The target, a HEAT repeat domain-containing protein from Actinomycetes, poses a problem of mixed chemistry: its helices and loops set aromatic and aliphatic side chains among charges of both signs. A binder must cover the greasy patches without stranding polar groups. Every structure and binding effect here is computed, not measured.

Target sequence: MNNVARILIDSVYWASLRSDSGSAVGVPQALWDLFSASSEDAAEAAYWRIDNEVIVQGQLHEAAVPTLEILLCMAVSVPSGAVRRTVAELIQQMVFGQPHPSEMALGNSDIASECQRLARGAIWVFYDWLSDGDSDVRQLAILILRKVEPDARRWALVMGVRREVDKAEGVQRIFSEIDRGLY

Starting 92-residue minibinder: MSKRKGKVSRRAKRIFDAAANKAFERAEELAAEGMDPDDIVEEAMETFAETLELFFETLDEEELEKVKDELAEHYGEDPEELRENLKEMLRQ

Co-folded model of the target and the binder:
């Protein structure tokens, strides 16, 4: 785990943050387990321990914001493989999410735009991930960029090329889904 | 108490969550236009179902059967939970 990610995890008072179970106290250990995972099963178990607290059914809780920041911090360090795929999936879920109704009730209507703003700060990581050997990572990078790329000309230029060169079935399906307005 | 998810494929989860997000987006649009909350919930749930069907049209036969089976097995009560979350959002 890189030094900044460790600092960020330690700086957050997780017990005070709202999550699906009521407190985000379990999230920091799940993040540690994810970043240290040596197998797909370990990464998958950590995925659900995070997802079930911060982004249930596409709905963001208060704890999602610092969780996403830490994921973005680690995104530059995680190598291709199950950990990167899992980090990419969590980031994709959070940038597409909407505030949970309980957060809206508390006046926290900006959670989704804050997640998108944070991810936009790491935009070049997602452009780099378009060349990842794992087609799932490439699919997730396209979806993240679909949501956070503010420059329509850069989007059209880069994705115009990626449509032509990336023949993976899953990637082409993502482009088809985007063309149909599903993303 | 939200339902925890542990053993569903990420494709099925992504499809469900995307459709749910479209439903929330639709509900926000209609609320801003001043539509009756009960009508908003029904319109949003229609958007959810229509979005799922559009996703299903992008899948081949084997993939579609697998995704539908996973949604039925692991998300069977999640549409009712989505409906209740929409109602709660609109009460605020």
């Amino acid at each position: 785990m890189n030094n900044v990610a460790r600092i960020l995890i330690d700086s957050v008072y997780w017990a005070s943050l709202r999550s699906d179970s009521g407190s985000a106290v379990g999230v920091p250990q799940a993040l540690w387990d994810l970043f240290s995972a040596s197998s797909e099963d370990a990464a998958e178990a950590a995925y659900w321990r995070i997802d079930n607290e911060v982004i249930v059914q596409g709905q963001l809780h208060e704890a999602a914001v610092p969780t996403l920041e830490i994921l973005l911090c680690m995104a530059v360090s995680v190598p291709s493989g199950a950990v990167r795929r899992t980090v990419a999936e969590l980031i994709q879920q959070m940038v597409f999410g909407q505030p949970h109704p309980s957060e809206m009730a508390l006046g926290n209507s900006d959670i989704a735009s804050e997640c998108q703003r944070l991810a936009r700060g790491a935009i070049w990581v997602f452009y780099d991930w378009l060349s990842d050997g794992d087609s799932d990572v490439r699919q997730l990078a396209i979806l993240i960029l679909r949501k956070v790329e503010p420059d329509a000309r850069r989007w059209a230029l880069v994705m115009g090329v990626r449509r032509e060169v990336d023949k993976a079935e899953g990637v082409q399906r993502i482009f088809s889904e985007i063309d149909r307005g599903l993303y | 108490m939200s339902k925890r998810k542990g053993k569903v494929s990420r494709r099925a989860k992504r499809i469900f969550d995307a459709a749910a997000n479209k439903a929330f987006e639709r509900a926000e649009e209609l609320a801003a236009e001043g539509m009756d909350p009960d009508d908003i919930v029904e319109e949003a749930m229609e958007t959810f179902a229509e979005t799922l069907e559009l996703f299903f049209e992008t899948l081949d036969e084997e993939e579609l059967e697998k995704v539908k089976d996973e949604l039925a097995e692991h998300y069977g009560e999640d549409p009712e939970e989505l409906r209740e979350n929409l109602k709660e959002m609109l009460r605020q």

All edits are in the binder, and each candidate is compared with the parent sequence, the best design up to that point.

## Candidate 1

Binder Arg4, in the opening loop, rests against target Asn52. Lys22, in helix 1, touches target Leu182 and hydrogen-bonds to the Gly181 backbone. How would you characterise predicted binding after Arg4Asn + Lys22Gln?

Prediction: Essentially unchanged, so the parent stays.

Asn4 only grazes the target, while Gln22 bonds to the backbones of target Gly181 and Leu182. A neutral donor seems able to replace lysine here.

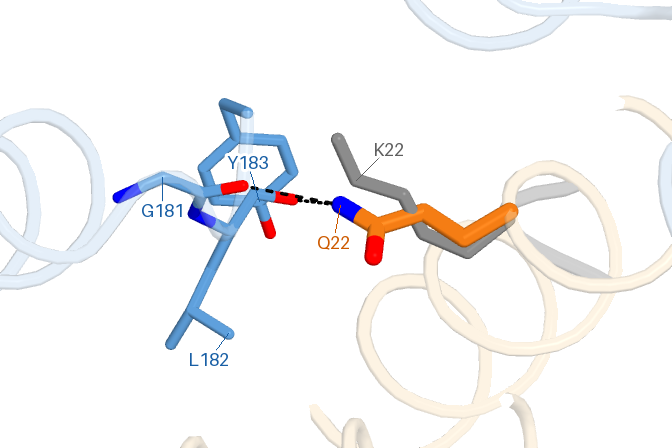
Lys22Gln beside target Gly181, Leu182 and Tyr183, with the old side chain gray, the new one orange and target residues blue. Here and below, any dashes link polar atoms that lie close in one sampled model; the text counts only contacts that most of the models share.

## Candidate 2

Binder Phe24 (helix 1) lies against target Gln59, and Leu54 (helix 2) against target Leu182. Up, down or flat: predicted binding after Phe24Tyr + Leu54Met?

Prediction: Flat, and neither edit is kept.

Tyr24 additionally reaches target Gln98, and Met54 still meets Leu182. Both edits largely preserve side-chain character, which probably explains the tie.

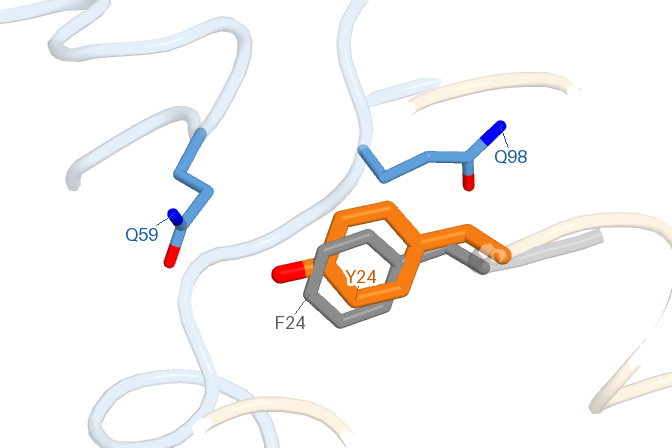
Phe24Tyr with target Gln59 and Gln98.

## Candidate 3

Binder loop residue Lys5 touches target Trp48 and makes a backbone hydrogen bond with Asn52. Phe55 (helix 2) covers target Glu177, Leu182 and Tyr183. Does Lys5Arg + Phe55Leu compromise predicted binding?

Prediction: No, it roughly matches the parent, which stays.

Arg5 trades the backbone bond for contact with target Val56. Leu55 retains all three partners, suggesting that this patch accepts a nonpolar group without a ring.

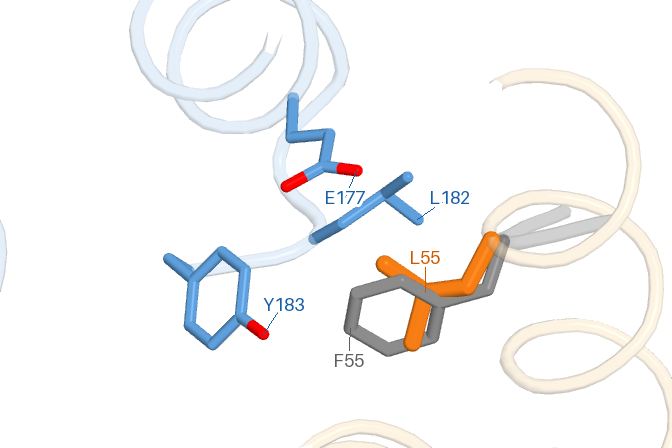
Phe55Leu with target Glu177, Leu182 and Tyr183.

## Candidate 4

Binder Glu25 (helix 1) brushes target Gln98 and Lys147, while Glu57 (helix 2) forms a salt bridge with target Arg180. Is Glu25Tyr + Glu57Asp predicted to bind more strongly or more weakly?

Prediction: Neither; it binds about equally and is set aside.

Tyr25 finds no lasting partner, and the shorter Asp57 hardly reaches Arg180. That salt bridge apparently contributes little.

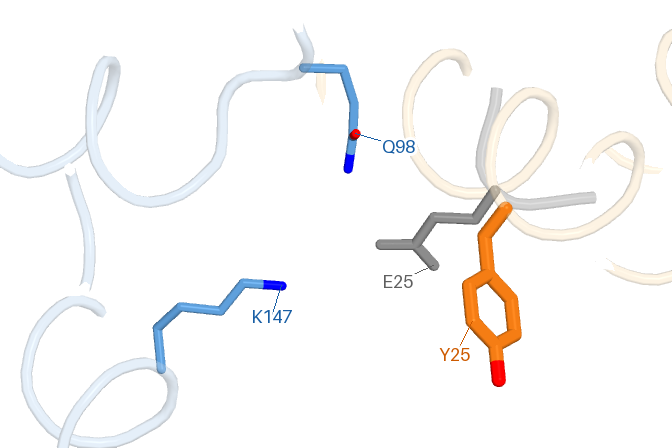
Glu25Tyr with target Gln98 and Lys147.

## Candidate 5

Binder loop residue Lys3 skims target Val56, and Phe55 sits on target Glu177, Leu182 and Tyr183. Does Lys3Trp + Phe55Tyr leave predicted binding better or worse?

Prediction: Worse, so both edits are dropped.

Trp3 gains target Trp48, Val56 and Gln57, and Tyr55 adds a hydrogen bond to the Leu182 backbone. However, binder Asp78 loses target Gln57. Burying a hydroxyl may be costly, or the tryptophan may disturb its neighbours.

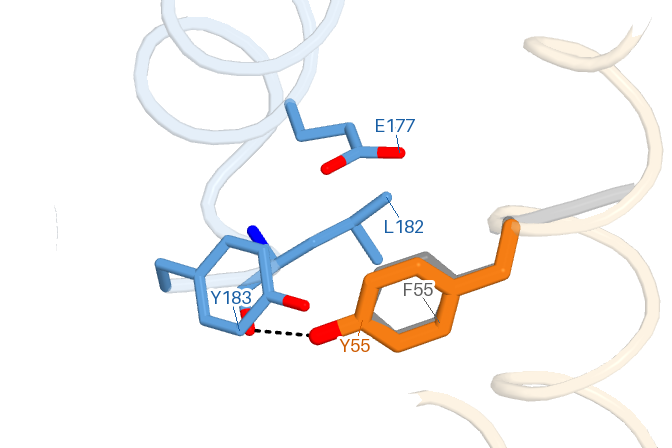
Phe55Tyr with target Glu177, Leu182 and Tyr183.

## Candidate 6

In binder helix 1, Arg14 pairs with target Glu89, and both Arg14 and Ala18 touch target Tyr183. Imagine the parent with Arg14Met + Ala18Pro. How would its predicted affinity compare?

Prediction: Lower, and the parent stands.

Met14 makes only glancing contacts, and binder Arg10 swaps target Glu44 for Glu89. Pro18 still touches Tyr183, but proline lacks a backbone NH and may strain the helix. Either edit could be responsible.

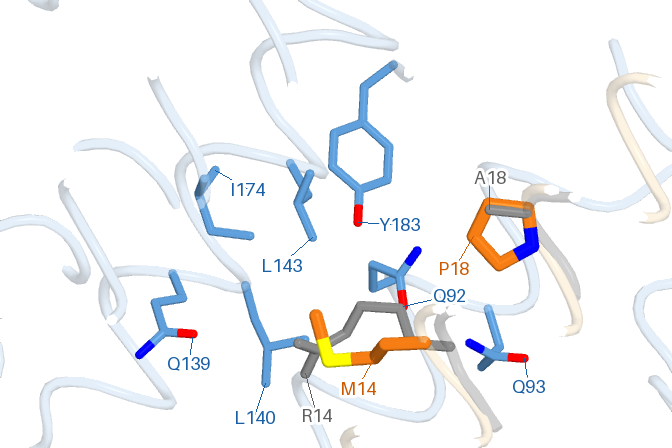
Arg14Met + Ala18Pro with target Gln92, Leu143, Ile174 and Tyr183.

## Candidate 7

Binder Asp17 (helix 1) lies against target loop residues Gln57 and Gly58, and binder Glu57 pairs with target Arg180. What is the predicted outcome of Asp17Glu + Glu57Asp?

Prediction: Binding is about unchanged, so nothing carries forward.

The longer Glu17 hydrogen-bonds to the backbone of both loop residues, while Asp57 again falls short of Arg180. The changes may offset each other, or both may be minor.

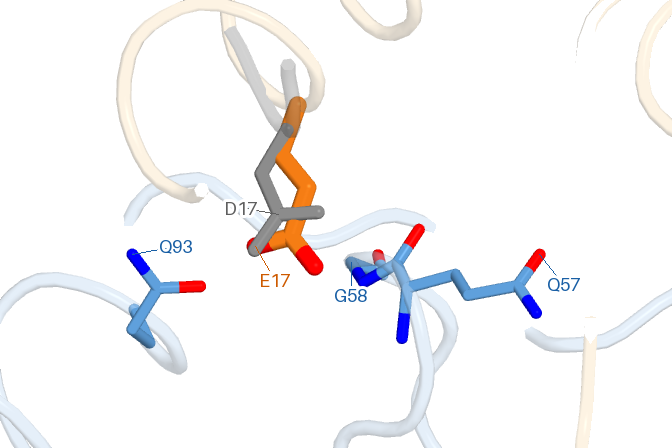
Asp17Glu with target Gln57, Gly58 and Gln93.

## Candidate 8

Binder loop residue Val8 leans on target Trp48, while Arg14 engages target Glu89 and Tyr183. Is predicted binding up, down or flat after Val8Tyr + Arg14Thr?

Prediction: Down, and the edits are discarded.

Tyr8 keeps Trp48, but binder Lys5 loses it. Thr14 retains Tyr183 without the salt bridge. Crowding at Trp48 or threonine's poor helix propensity could be the cause.

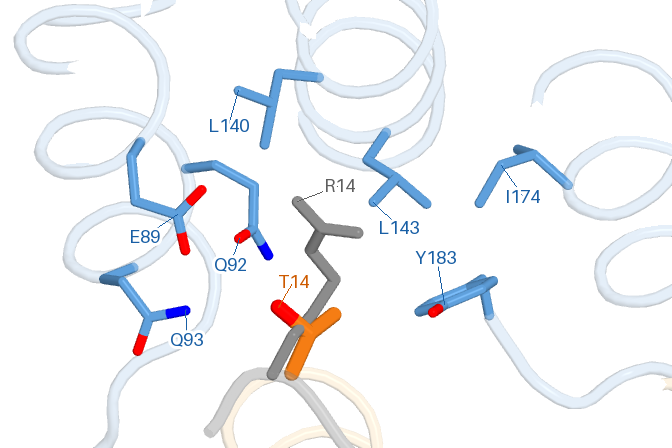
Arg14Thr with target Glu89, Leu143 and Tyr183.

## Candidate 9

Binder Lys5 contacts target Trp48 and Asn52, and Arg14 contacts target Glu89 and Tyr183. Is Lys5Tyr + Arg14Trp expected to compromise binding?

Prediction: Yes, it does, so the parent remains.

Tyr5 keeps Trp48 but loses the backbone bond to Asn52. Trp14 hydrogen-bonds to Glu89 and meets target Gln139 and Leu140, while binder Arg10 moves from target Glu44 and Tyr47 to Glu89. The two rings may be too bulky.

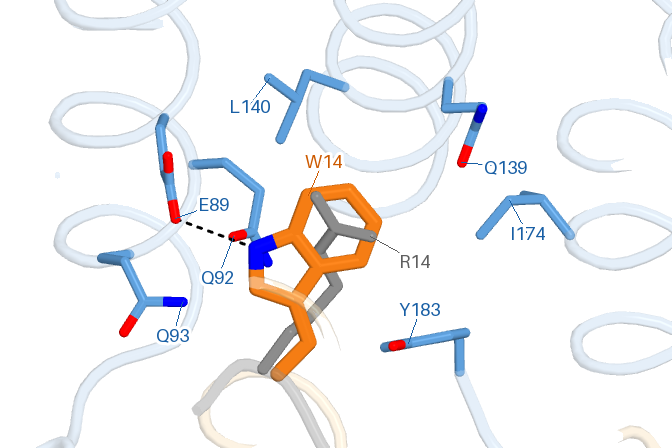
Arg14Trp with target Glu89, Gln139 and Leu140.

## Candidate 10

In binder helix 1, Asp17 rests against target Gln57 and Gly58, and Ala20 just brushes target Gln57. Which describes Asp17Ser + Ala20Val in the model: a stronger binder or a weaker one?

Prediction: A stronger one, and it becomes the parent sequence.

Ser17 hydrogen-bonds to target Gln93, while Val20 remains marginal. A small neutral hydroxyl plausibly suits this spot better than a carboxylate, although valine may also contribute.

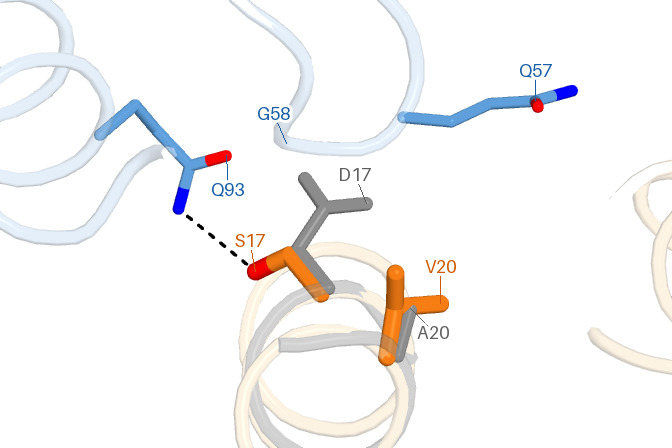
Asp17Ser + Ala20Val with target Gln57, Gly58 and Gln93.

## Candidate 11

Binder Lys13 (helix 1) lies along target Tyr47 and Trp48, pairs with Asp51 and hydrogen-bonds to Gln93. Binder Ala18 touches target Tyr183. Is predicted binding better or worse with Lys13Ile + Ala18Ser?

Prediction: Worse, so neither edit is adopted.

Ile13 keeps the aromatic contacts but loses both polar partners, which Ser18's new bond to the target Leu182 backbone may not repay. Lysine probably fits by offering both a hydrocarbon stem and a charged tip.

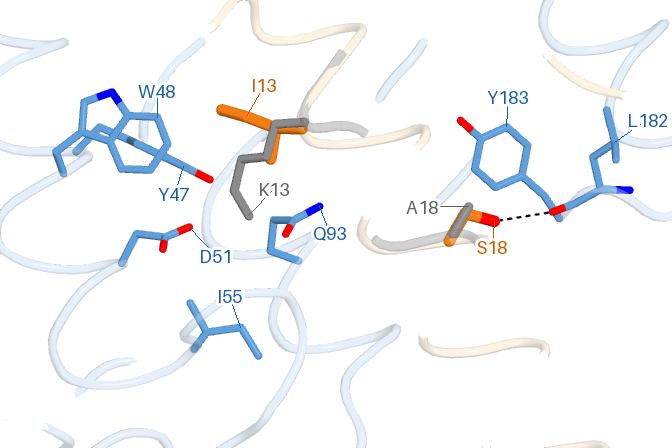
Lys13Ile + Ala18Ser with target Tyr47, Trp48, Asp51, Gln93, Leu182 and Tyr183.

## Candidate 12

Binder Lys5 meets target Trp48 and Asn52, and Ala18 meets target Tyr183. Suppose only Lys5Tyr + Ala18Leu is changed. How does modelled affinity compare?

Prediction: It is lower, and the parent is retained.

Tyr5 adds target Val56 and Gln57, and Leu18 adds Phe96. Yet binder Lys22 loses its bond to target Gly181, and binder Glu25 its salt bridge to target Lys147. Leucine may wedge helix 1 away, though tyrosine could share the blame.

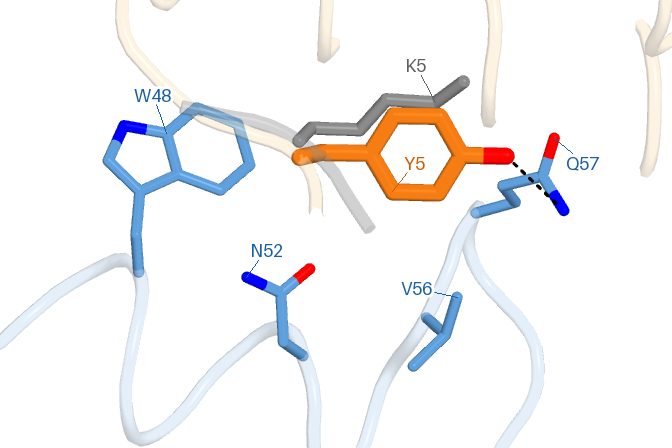
Lys5Tyr with target Trp48, Asn52, Val56 and Gln57.

## Candidate 13

Binder Arg10 (helix 1) now hydrogen-bonds to target Thr86 and touches Glu89. Phe55 covers target Glu177, Leu182 and Tyr183. How would you characterise predicted binding for Arg10Asp + Phe55His?

Prediction: Impaired, so the edits are left behind.

Asp10 puts a negative charge near Glu89, His55 bonds to the Leu182 backbone but loses Glu177, and the binder shifts on the target. Charge repulsion and added polarity on a greasy patch are both plausible causes.

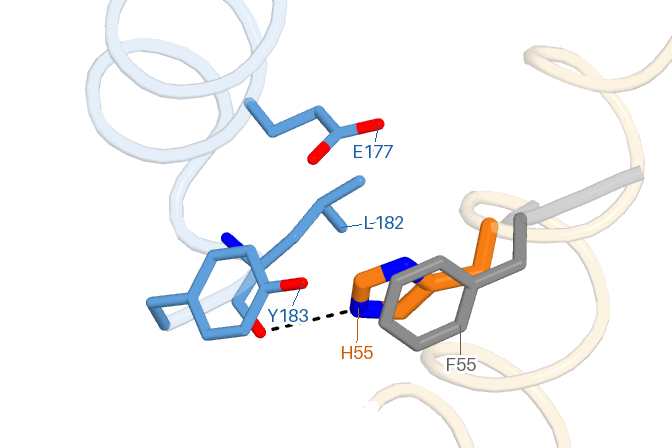
Phe55His with target Glu177, Leu182 and Tyr183.

## Candidate 14

Binder Lys22 bonds to the target Gly181 backbone and, like binder Leu54, touches target Leu182. After Lys22Tyr + Leu54Asp, does predicted binding go up, go down or stay flat?

Prediction: Down, leaving the parent in place.

Tyr22 bonds to the target Tyr183 backbone instead, and Asp54 sits against Leu182. Holding a carboxylate against leucine probably costs hydration with nothing in return, although the edits are not separated.

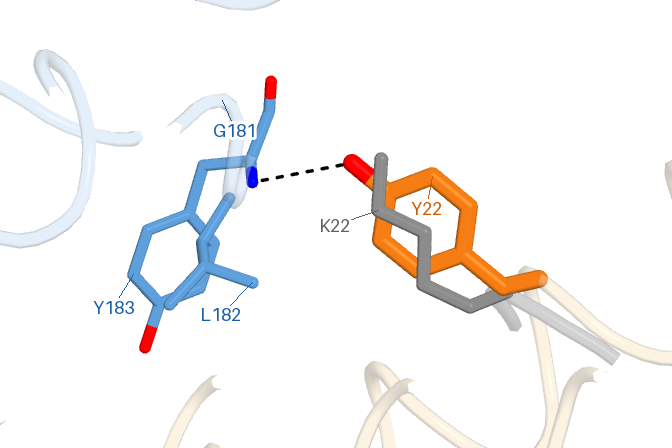
Lys22Tyr with target Gly181, Leu182 and Tyr183.

## Candidate 15

Binder Arg4 now forms salt bridges with target Asp20 and Glu53 and bonds to the Asn52 backbone. Arg14 pairs with target Glu89 and touches Tyr183. Does Arg4Gln + Arg14Glu compromise predicted binding?

Prediction: No, it improves it, and both edits are kept.

Gln4 has no stable target contact, and Glu14 rests against target Leu143. Binder Arg10 gains a salt bridge to target Asp136 and a hydrogen bond to Gln139. Removing a neighbouring positive charge may help Arg10 settle there, but neither edit is tested alone.

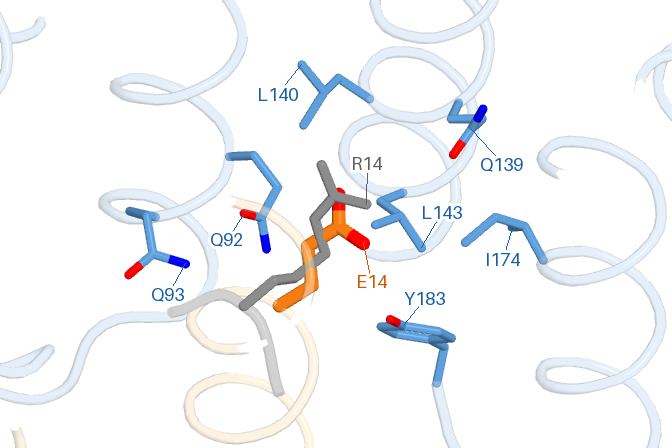
Arg14Glu with target Gln92, Gln139, Leu140, Leu143 and Tyr183.

## What the target asks of a binder

The best design carries Arg4Gln + Arg14Glu + Asp17Ser + Ala20Val. It is predicted to bind far better than the starting design, with a confidently modelled interface.

Final sequence: MSKQKGKVSRRAKEIFSAAVNKAFERAEELAAEGMDPDDIVEEAMETFAETLELFFETLDEEELEKVKDELAEHYGEDPEELRENLKEMLRQ

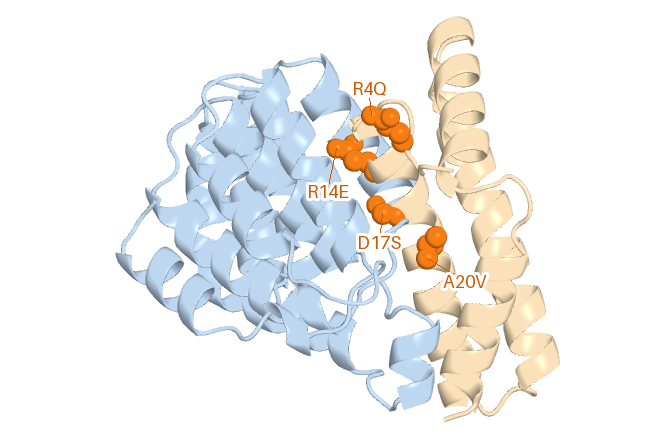
The final complex, with the target pale blue, the binder pale orange and side chains that differ from the start as orange spheres.

Because edits come in pairs, preferences at single positions are inferences. Along binder helix 1, the predictions favor Arg10 beside target Asp136 and Glu89, and Lys13 across target Tyr47 and Trp48, now paired with Glu89. They also favor Glu14 by target Leu143, Ser17 bonding to target Gln92 and Gln93, and a compact Ala18 against target Tyr183. At binder position 22, lysine or glutamine can supply a donor to the target backbone.

On binder helix 2, the predictions favor nonpolar side chains over target Leu182: leucine or methionine at 54, and phenylalanine or leucine at 55. The salt bridges of binder Arg4 and Glu57 appear dispensable.

They argue against acids at binder positions 10 and 54, a purely nonpolar residue at 13, polar rings at 55, new aromatics in the opening loop, and proline, serine or leucine at 18. Additional contacts alone do not ensure better predicted binding.